# Editing a minibinder against a pyridoxamine 5'-phosphate oxidase N-terminal domain-containing protein

Target sequence: MGIKLTKSDITFIKQLPIGRLATATEDCEPIVRPVWPVFDGVYVYIASDPDTPKLEQIESNPQVSIVFDDYDPNNWSNIKGVRIQGEAELLWNGEEYRYAHDLLKEKYPEYRTEEGGWKEGDLPIIKITPTFVNRWSSGSSWKK

Starting binder sequence: GSSSLSASAARRLRVAIIFARNLGRANANVDDPDEQWTPEEIVEEVLDMLEKLAADDDDDDDDQ

The two are predicted to dock like this:
């Protein structure tokens, strides 16, 4: 069944620089860290340094979760969050890799710099295919 | 003679087409028409993407 990610979800995620990606070890231990994700309405893409533990975790267990949130600590009536669960895979090269790389560079100026940029093949890109979404907000309206 | 786009311009166009297709695909999973992308909104997102990608590629043009 296709997941119901809405225009509001896509717009919300597009405006946020940071998501929190959860992976699991082979023994099902949860691990979470901040990541820089881009979302095109269908897939989430995240650049990763090579040889990090999350890559081994994804290869052994592709089930992942990523949460996006916008909480104003000075105004608790103005909070929103979206959690996407899905299956991750690693891209190393090819047409989809180059597509995802361009999306990441569009969203993150840091990836266009000499220090933060990279060439195809230097880093993997994590691709998440969403399978479930949950959302919440303060009050009664998500769109507020 | 064939008409040619530079390699970077062709890449930008391909990225924008895939992106637009994916926004349209997102509509298929949504029942509320207010939560669907209209063709006009998709065009606006694509134009914004093309402008940002063109700015990024000024230093990486391979058609020298």
């Amino acid at each position: 069944m296709g997941i119901k990610l809405t225009k509001s979800d896509i717009t919300f995620i597009k405006q946020l620089p940071i998501g929190r990606l959860a992976t699991a070890t082979e023994d099902c231990e949860p691990i979470v860290r901040p990541v820089w994700p881009v979302f095109d309405g269908v897939y989430v893409y995240i650049a990763s340094d090579p040889d990090t533990p999350k890559l081994e975790q994804i290869e052994s267990n592709p089930q992942v979760s990523i949460v996006f949130d916008d909480y104003d600590p000075n105004n608790w009536s103005n909070i929103k969050g979206v959690r996407i669960q899905g299956e991750a895979e690693l891209l190393w090269n090819g047409e989809e890799y180059r597509y995802a790389h361009d999306l990441l560079k569009e969203k993150y100026p840091e990836y266009r710099t000499e220090e933060g940029g990279w060439k195809e093949g230097d880093l993997p890109i994590i691709k998440i295919t969403p399978t479930f979404v949950n959302r919440w907000s303060s009050g009664s309206s998500w769109k507020k | 003679g064939s008409s040619s786009l530079s390699a970077s311009a062709a890449r930008r166009l391909r990225v924008a087409i895939i992106f637009a297709r994916n926004l349209g695909r997102a509509n298929a999973n949504v029942d509320d028409p207010d939560e669907q992308w209209t063709p006009e909104e998709i065009v606006e997102e694509v134009l914004d993407m093309l402008e940002k990608l063109a700015a990024d590629d000024d230093d990486d043009d391979d058609d020298q």

Every structure and every effect on binding described here is computed, not measured.

## Round 1: N22R

Q: What does N22R, in the binder's first helix, do to the starting design?

A: Predicted binding is greatly improved. Asn22 lies against the target's Asp40 and Val42 and hydrogen-bonds to Asp40. Arginine also reaches Tyr43 and Tyr99, hydrogen-bonds to Tyr45 and forms salt bridges with Asp40 and Glu96. Its length and positive charge appear well suited to this acidic, aromatic patch. Nearby, binder Arg25 and Ala26 settle against target Val42 and Gly41. This design becomes the baseline.

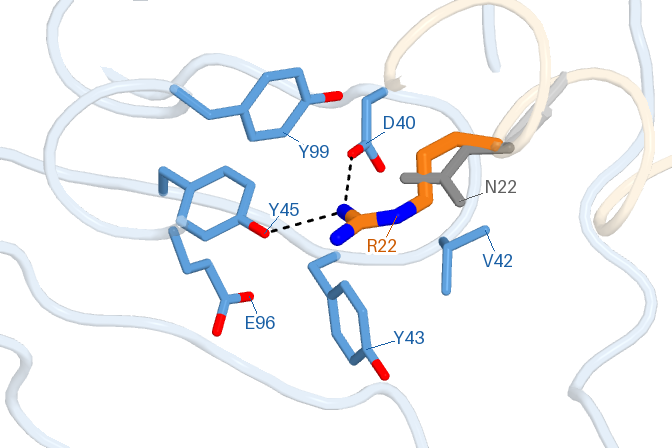
N22R is shown with target Asp40, Val42, Tyr43, Tyr45, Glu96 and Tyr99, with the old side chain gray, the new one orange and target residues blue. Here and below, any dashes link polar atoms that lie close in one sampled model; the discussion ignores those that don't recur across predictions.

## Round 2: F19V + E35D

Q: How does F19V + E35D, in the first helix and the following loop, compare with the baseline?

A: Predicted binding is sharply reduced, so neither edit is kept. Phe19 rests on target Asp40, whereas valine touches Tyr99 instead. Aspartate at 35 keeps the backbone-to-backbone hydrogen bond with target Lys7 but loses glutamate's other hydrogen bonds to Thr6, Lys7 and Ser8, probably because it is too short. Either edit could be responsible.

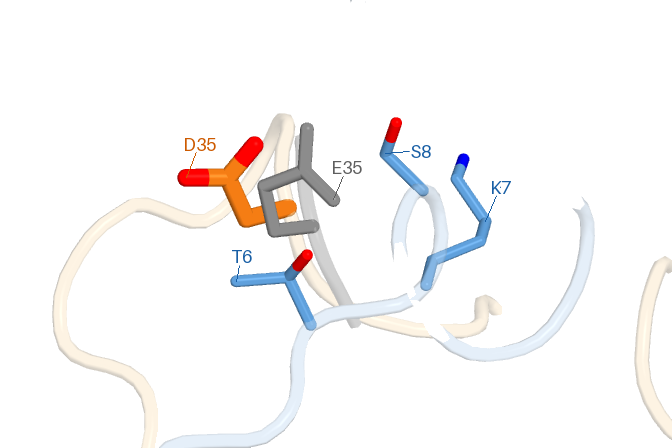
E35D is shown with target Thr6, Lys7 and Ser8.

## Round 3: F19L + R22N

Q: What follows from F19L + R22N in the first helix?

A: Predicted binding is greatly reduced, and the baseline stands. Leu19 only grazes target Asp40 and Tyr99. Returning to Asn22 gives up arginine's salt bridges and its contacts with the target's tyrosines, while binder Arg11 loses its salt bridge to target Asp102. Round 1 makes the loss of Arg22 a likely cause, though leucine may contribute.

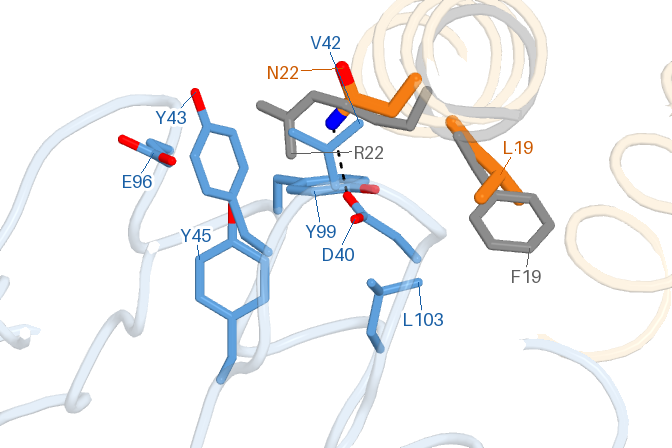
R22N and F19L are shown with target Asp40, Val42, Tyr43, Tyr45, Glu96, Tyr99 and Leu103.

## Round 4: F19Y

Q: What is the effect of F19Y on its own?

A: Predicted binding is essentially unchanged, and Phe19 stays. Tyrosine rests on target Asp40 as phenylalanine does, and its hydroxyl finds no steady partner. Keeping the ring may be what matters. Elsewhere, the salt bridge from binder Asp56 to target Arg112 disappears at no evident cost.

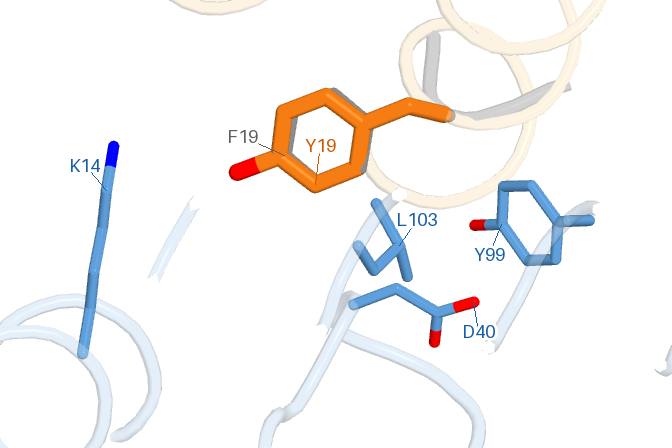
F19Y is shown with target Lys14, Asp40, Tyr99 and Leu103.

## Round 5: A26V + E45N

Q: How does the binder fare with A26V + E45N, an edit in each helix?

A: The pair leaves predicted binding about unchanged and is set aside. Val26 adds target Thr6 to alanine's contact with Gly41. The neutral Asn45 loses glutamate's salt bridge to target Lys14, and the bridges from binder Asp31 to Lys4 and Asp56 to Arg112 also go. Gains and losses may cancel, or each may matter little.

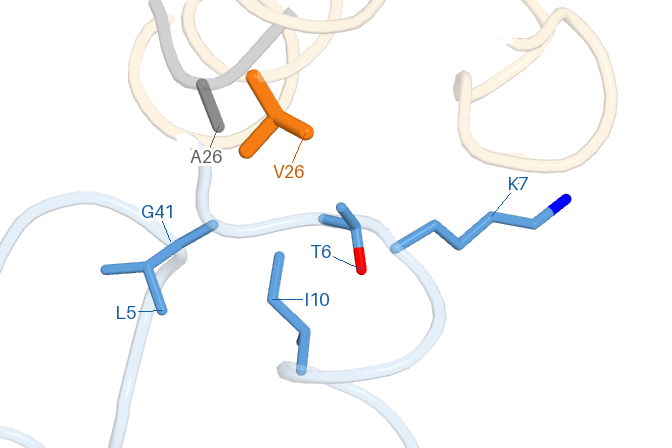
A26V is shown with target Leu5, Thr6, Lys7, Ile10 and Gly41.

## Round 6: K52F + L53A

Q: What does K52F + L53A do in the second helix?

A: Predicted binding is reduced, so the baseline holds. Phe52 still lies against target Glu106 but cannot form lysine's salt bridge. Ala53 loses the contact that leucine makes with target Asp102. Both losses are plausible causes, and this round cannot separate them.

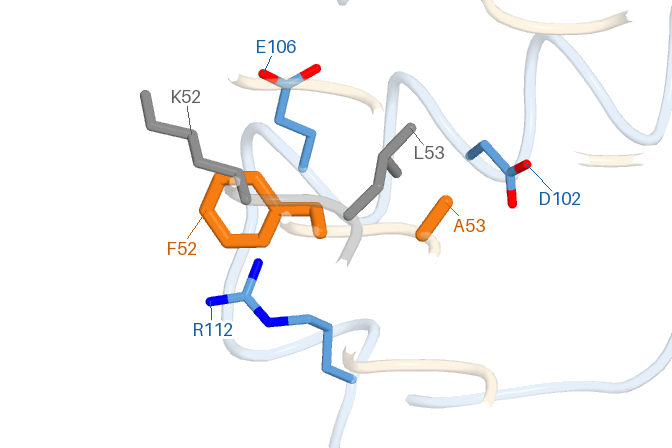
K52F and L53A are shown with target Asp102, Glu106 and Arg112.

## Round 7: R11H + E35D

Q: What comes of R11H + E35D, in the first helix and the loop?

A: Predicted binding is much reduced, and both edits are dropped. His11 touches target Arg98 and replaces arginine's salt bridge to Asp102 with a hydrogen bond. Asp35 again loses the side-chain hydrogen bonds to target Thr6 and Ser8. Its presence here and in round 2 casts suspicion on E35D, although it is never tested alone.

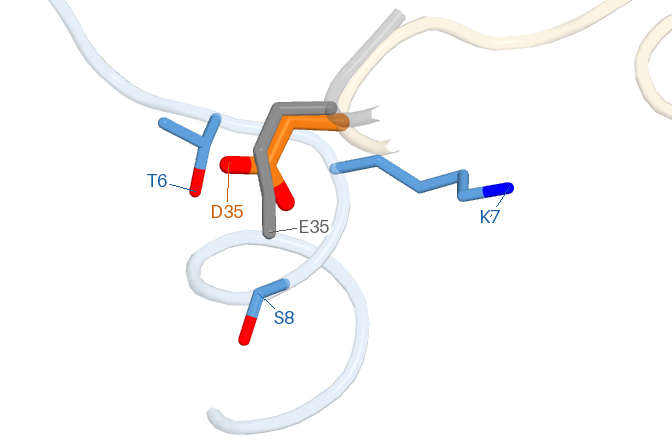
E35D is shown with target Thr6, Lys7 and Ser8.

## Round 8: A26L

Q: How does A26L, in the first helix, compare with the baseline?

A: With leucine, predicted binding is reduced, so Ala26 remains. The larger side chain touches target Leu5, Thr6 and Ile10 as well as Gly41, while binder Asn29 leaves target Gly2 and the Asp56 salt bridge is lost. Those losses also occur in round 5, so they hardly explain the result. The site may have room for valine but be crowded by leucine.

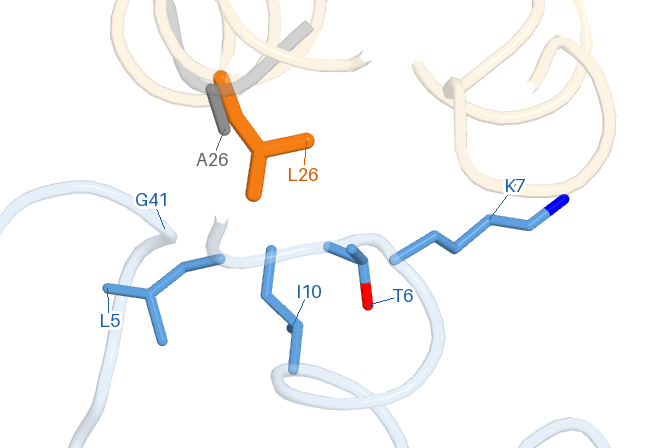
A26L is shown with target Leu5, Thr6, Lys7, Ile10 and Gly41.

## Round 9: D56V

Q: What does D56V do late in the second helix?

A: Predicted binding is improved, and Val56 joins the baseline. Aspartate forms a salt bridge with target Arg112. Valine gives that up but lies against both Arg112 and Lys105. These residues have long hydrocarbon stems, and nonpolar contact with them may be worth more than a salt bridge that earlier rounds show is easily lost.

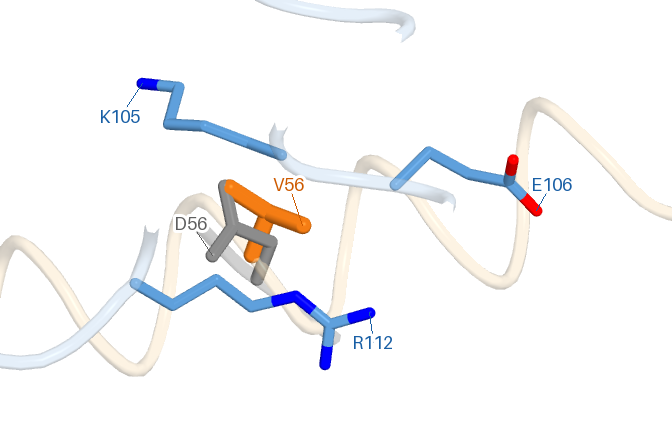
D56V is shown with target Lys105, Glu106 and Arg112.

## Round 10: L53V

Q: What happens with L53V, in the same helix?

A: Predicted binding is greatly reduced, and Leu53 is retained. Both side chains touch target Asp102, and the binder even gains contacts elsewhere, so the contacts do not explain the drop. Valine and the alanine of round 6 are both smaller than leucine, which may fill this space better or better support the binder's fold.

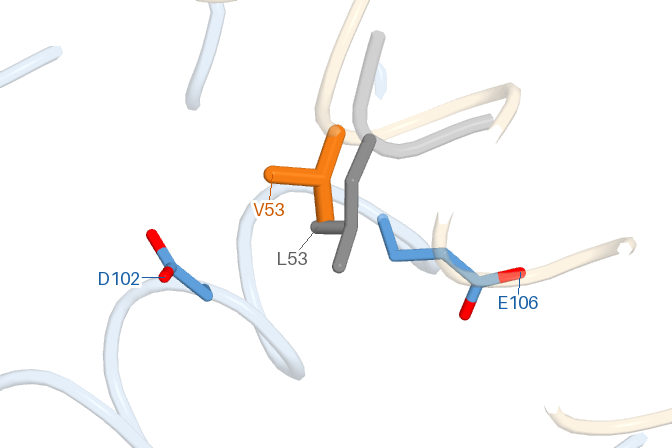
L53V is shown with target Asp102 and Glu106.

## Round 11: V15T + W37F

Q: What results from V15T + W37F, in the first helix and the loop?

A: Together they give improved predicted binding, and both enter the baseline. Thr15 keeps valine's contacts with target Tyr99 and Asp102, and its hydroxyl adds a hydrogen bond to Asp102. Phe37 covers target Lys7 and Ile10 as tryptophan does. The new hydrogen bond is an appealing explanation, but the smaller ring could also help.

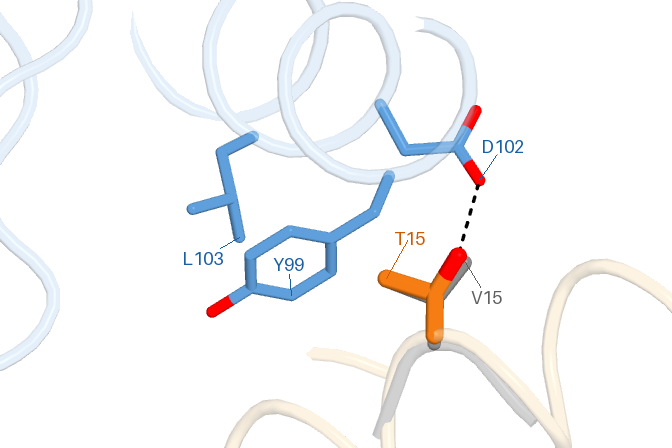
V15T is shown with target Tyr99, Asp102 and Leu103.

## Round 12: D60E

Q: What does D60E do in the binder's acidic tail?

A: Predicted binding is about unchanged, so the edit is not kept. Asp60 has no lasting contact with the target, and the longer glutamate merely brushes Lys105 and Arg112, apparently too lightly to matter.

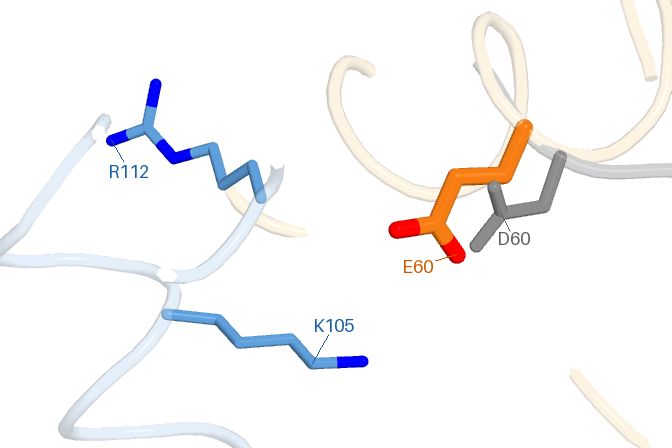
D60E is shown with target Lys105 and Arg112.

## Round 13: D59E

Q: How does D59E, at the end of the second helix, fare?

A: The baseline stays, with predicted binding essentially unchanged. Neither aspartate nor glutamate engages the target steadily here, and the edit preserves the charge.

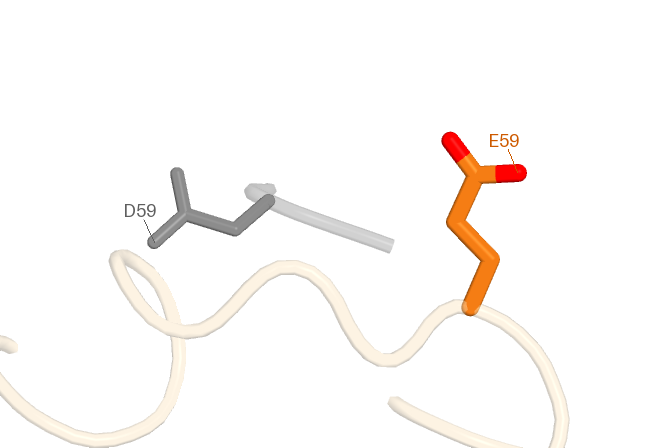
D59E is shown with the old binder laid onto the new pose and no target residue close enough to draw.

## Round 14: T15I

Q: What is the effect of T15I in the first helix?

A: Predicted binding is reduced, and Thr15 stays. Isoleucine still contacts target Tyr99 and Asp102 but has no hydroxyl to bond with Asp102, and binder Val56 loses touch with target Lys105. With Phe37 held constant, this supports a role for threonine's hydrogen bond, though isoleucine's extra bulk may also count.

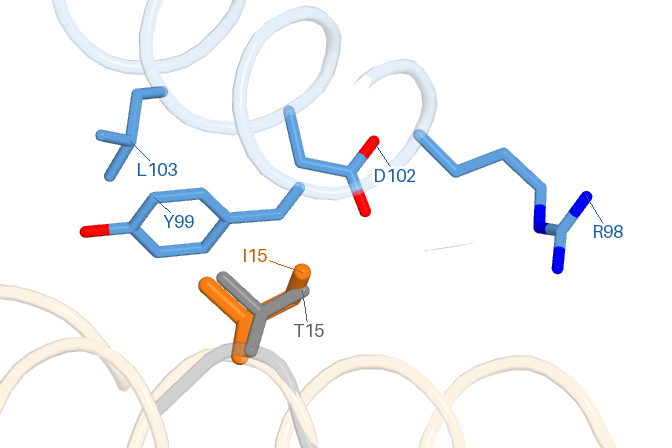
T15I is shown with target Arg98, Tyr99, Asp102 and Leu103.

## Round 15: A28E + D60E

Q: What follows from A28E + D60E, in the first helix and the tail?

A: Predicted binding remains about unchanged, and neither edit is adopted. Binder position 28 makes no steady target contact with either side chain. Glu60, unlike aspartate, forms a salt bridge with target Lys105 this time, but such a pairing on a presumably mobile tail may be worth little.

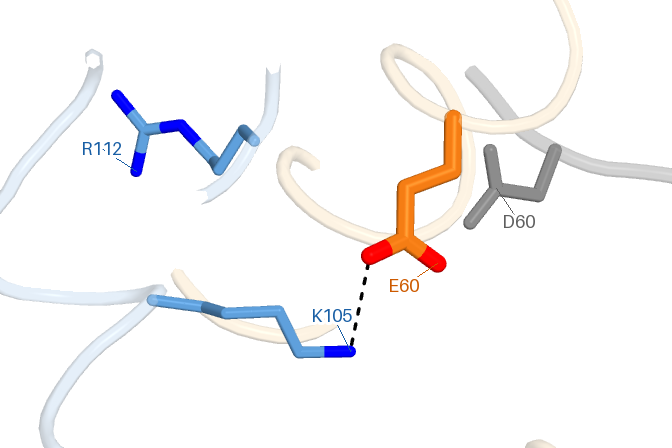
D60E is shown with target Lys105 and Arg112.

## Round 16: D63Q

Q: What does D63Q do near the tip of the tail?

A: It leaves predicted binding essentially unchanged and is not carried forward. Neither side chain stays in contact with the target, which probably explains why removing the charge has so little effect.

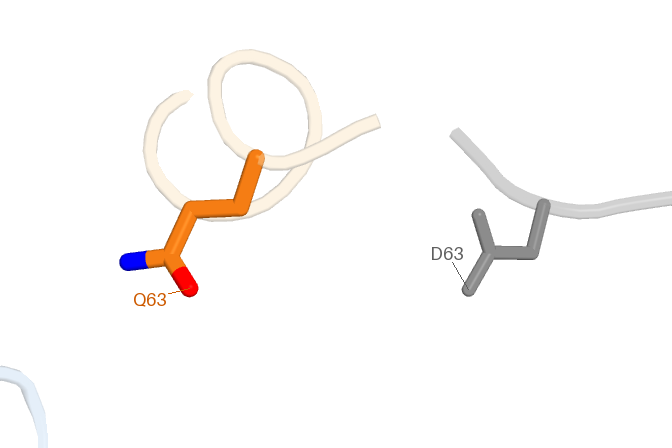
D63Q is shown with the old binder laid onto the new pose and no target residue close enough to draw.

## Round 17: D34N + E35Q

Q: How does D34N + E35Q, in the loop between the helices, compare with the baseline?

A: Predicted binding is about unchanged, so the baseline stands. Asn34, like aspartate, only skims target Lys7. Gln35 preserves glutamate's hydrogen bonds to Thr6, Lys7 and Ser8, although binder Gln36 loses its bond to Lys7. Set beside the E35D rounds, this suggests that position 35 needs reach more than charge.

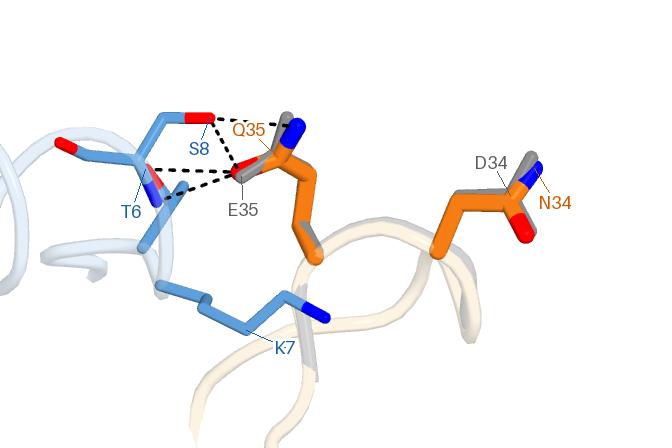
E35Q and D34N are shown with target Thr6, Lys7 and Ser8.

## The resulting design

The best design is the round 11 baseline, carrying V15T + N22R + W37F + D56V. Its predicted binding is greatly improved over the start, and its interface is modelled with confidence.

Final binder sequence: GSSSLSASAARRLRTAIIFARRLGRANANVDDPDEQFTPEEIVEEVLDMLEKLAAVDDDDDDDQ

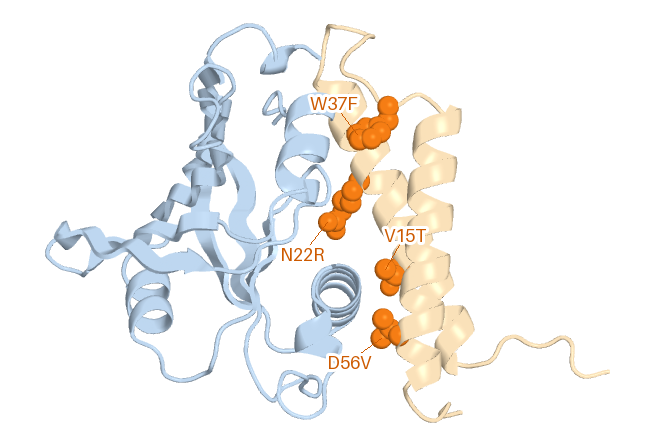
The whole final complex is shown with the target pale blue, the binder pale orange and the side chains that differ from the start as orange spheres.

## What this target wants from a binder

In the binder's first helix, the predictions most clearly favor arginine at 22, reaching the target's Asp40, Glu96 and neighboring tyrosines. They also favor a small hydrogen-bond donor, threonine, at 15 beside target Asp102. An aromatic ring at 19 and a small residue at 26 suit the surface around Asp40 and Gly41.

In the loop, they favor glutamate or glutamine at 35, long enough to bond with target Thr6 and Ser8, and accept either phenylalanine or tryptophan at 37 over Lys7 and Ile10. In the second helix, they favor leucine at 53 against target Asp102 and nonpolar valine at 56 against Lys105 and Arg112. Binder Arg11 and Lys52, which pair with Asp102 and Glu106, seem worth keeping, though neither is edited alone.

The predictions argue against shrinking 22 or 53, against leucine at 26 and isoleucine at 15, and, less certainly, against aspartate at 35 or losing the ring at 19. The edits tried at 28, 34, 59, 60 and 63 make little predicted difference.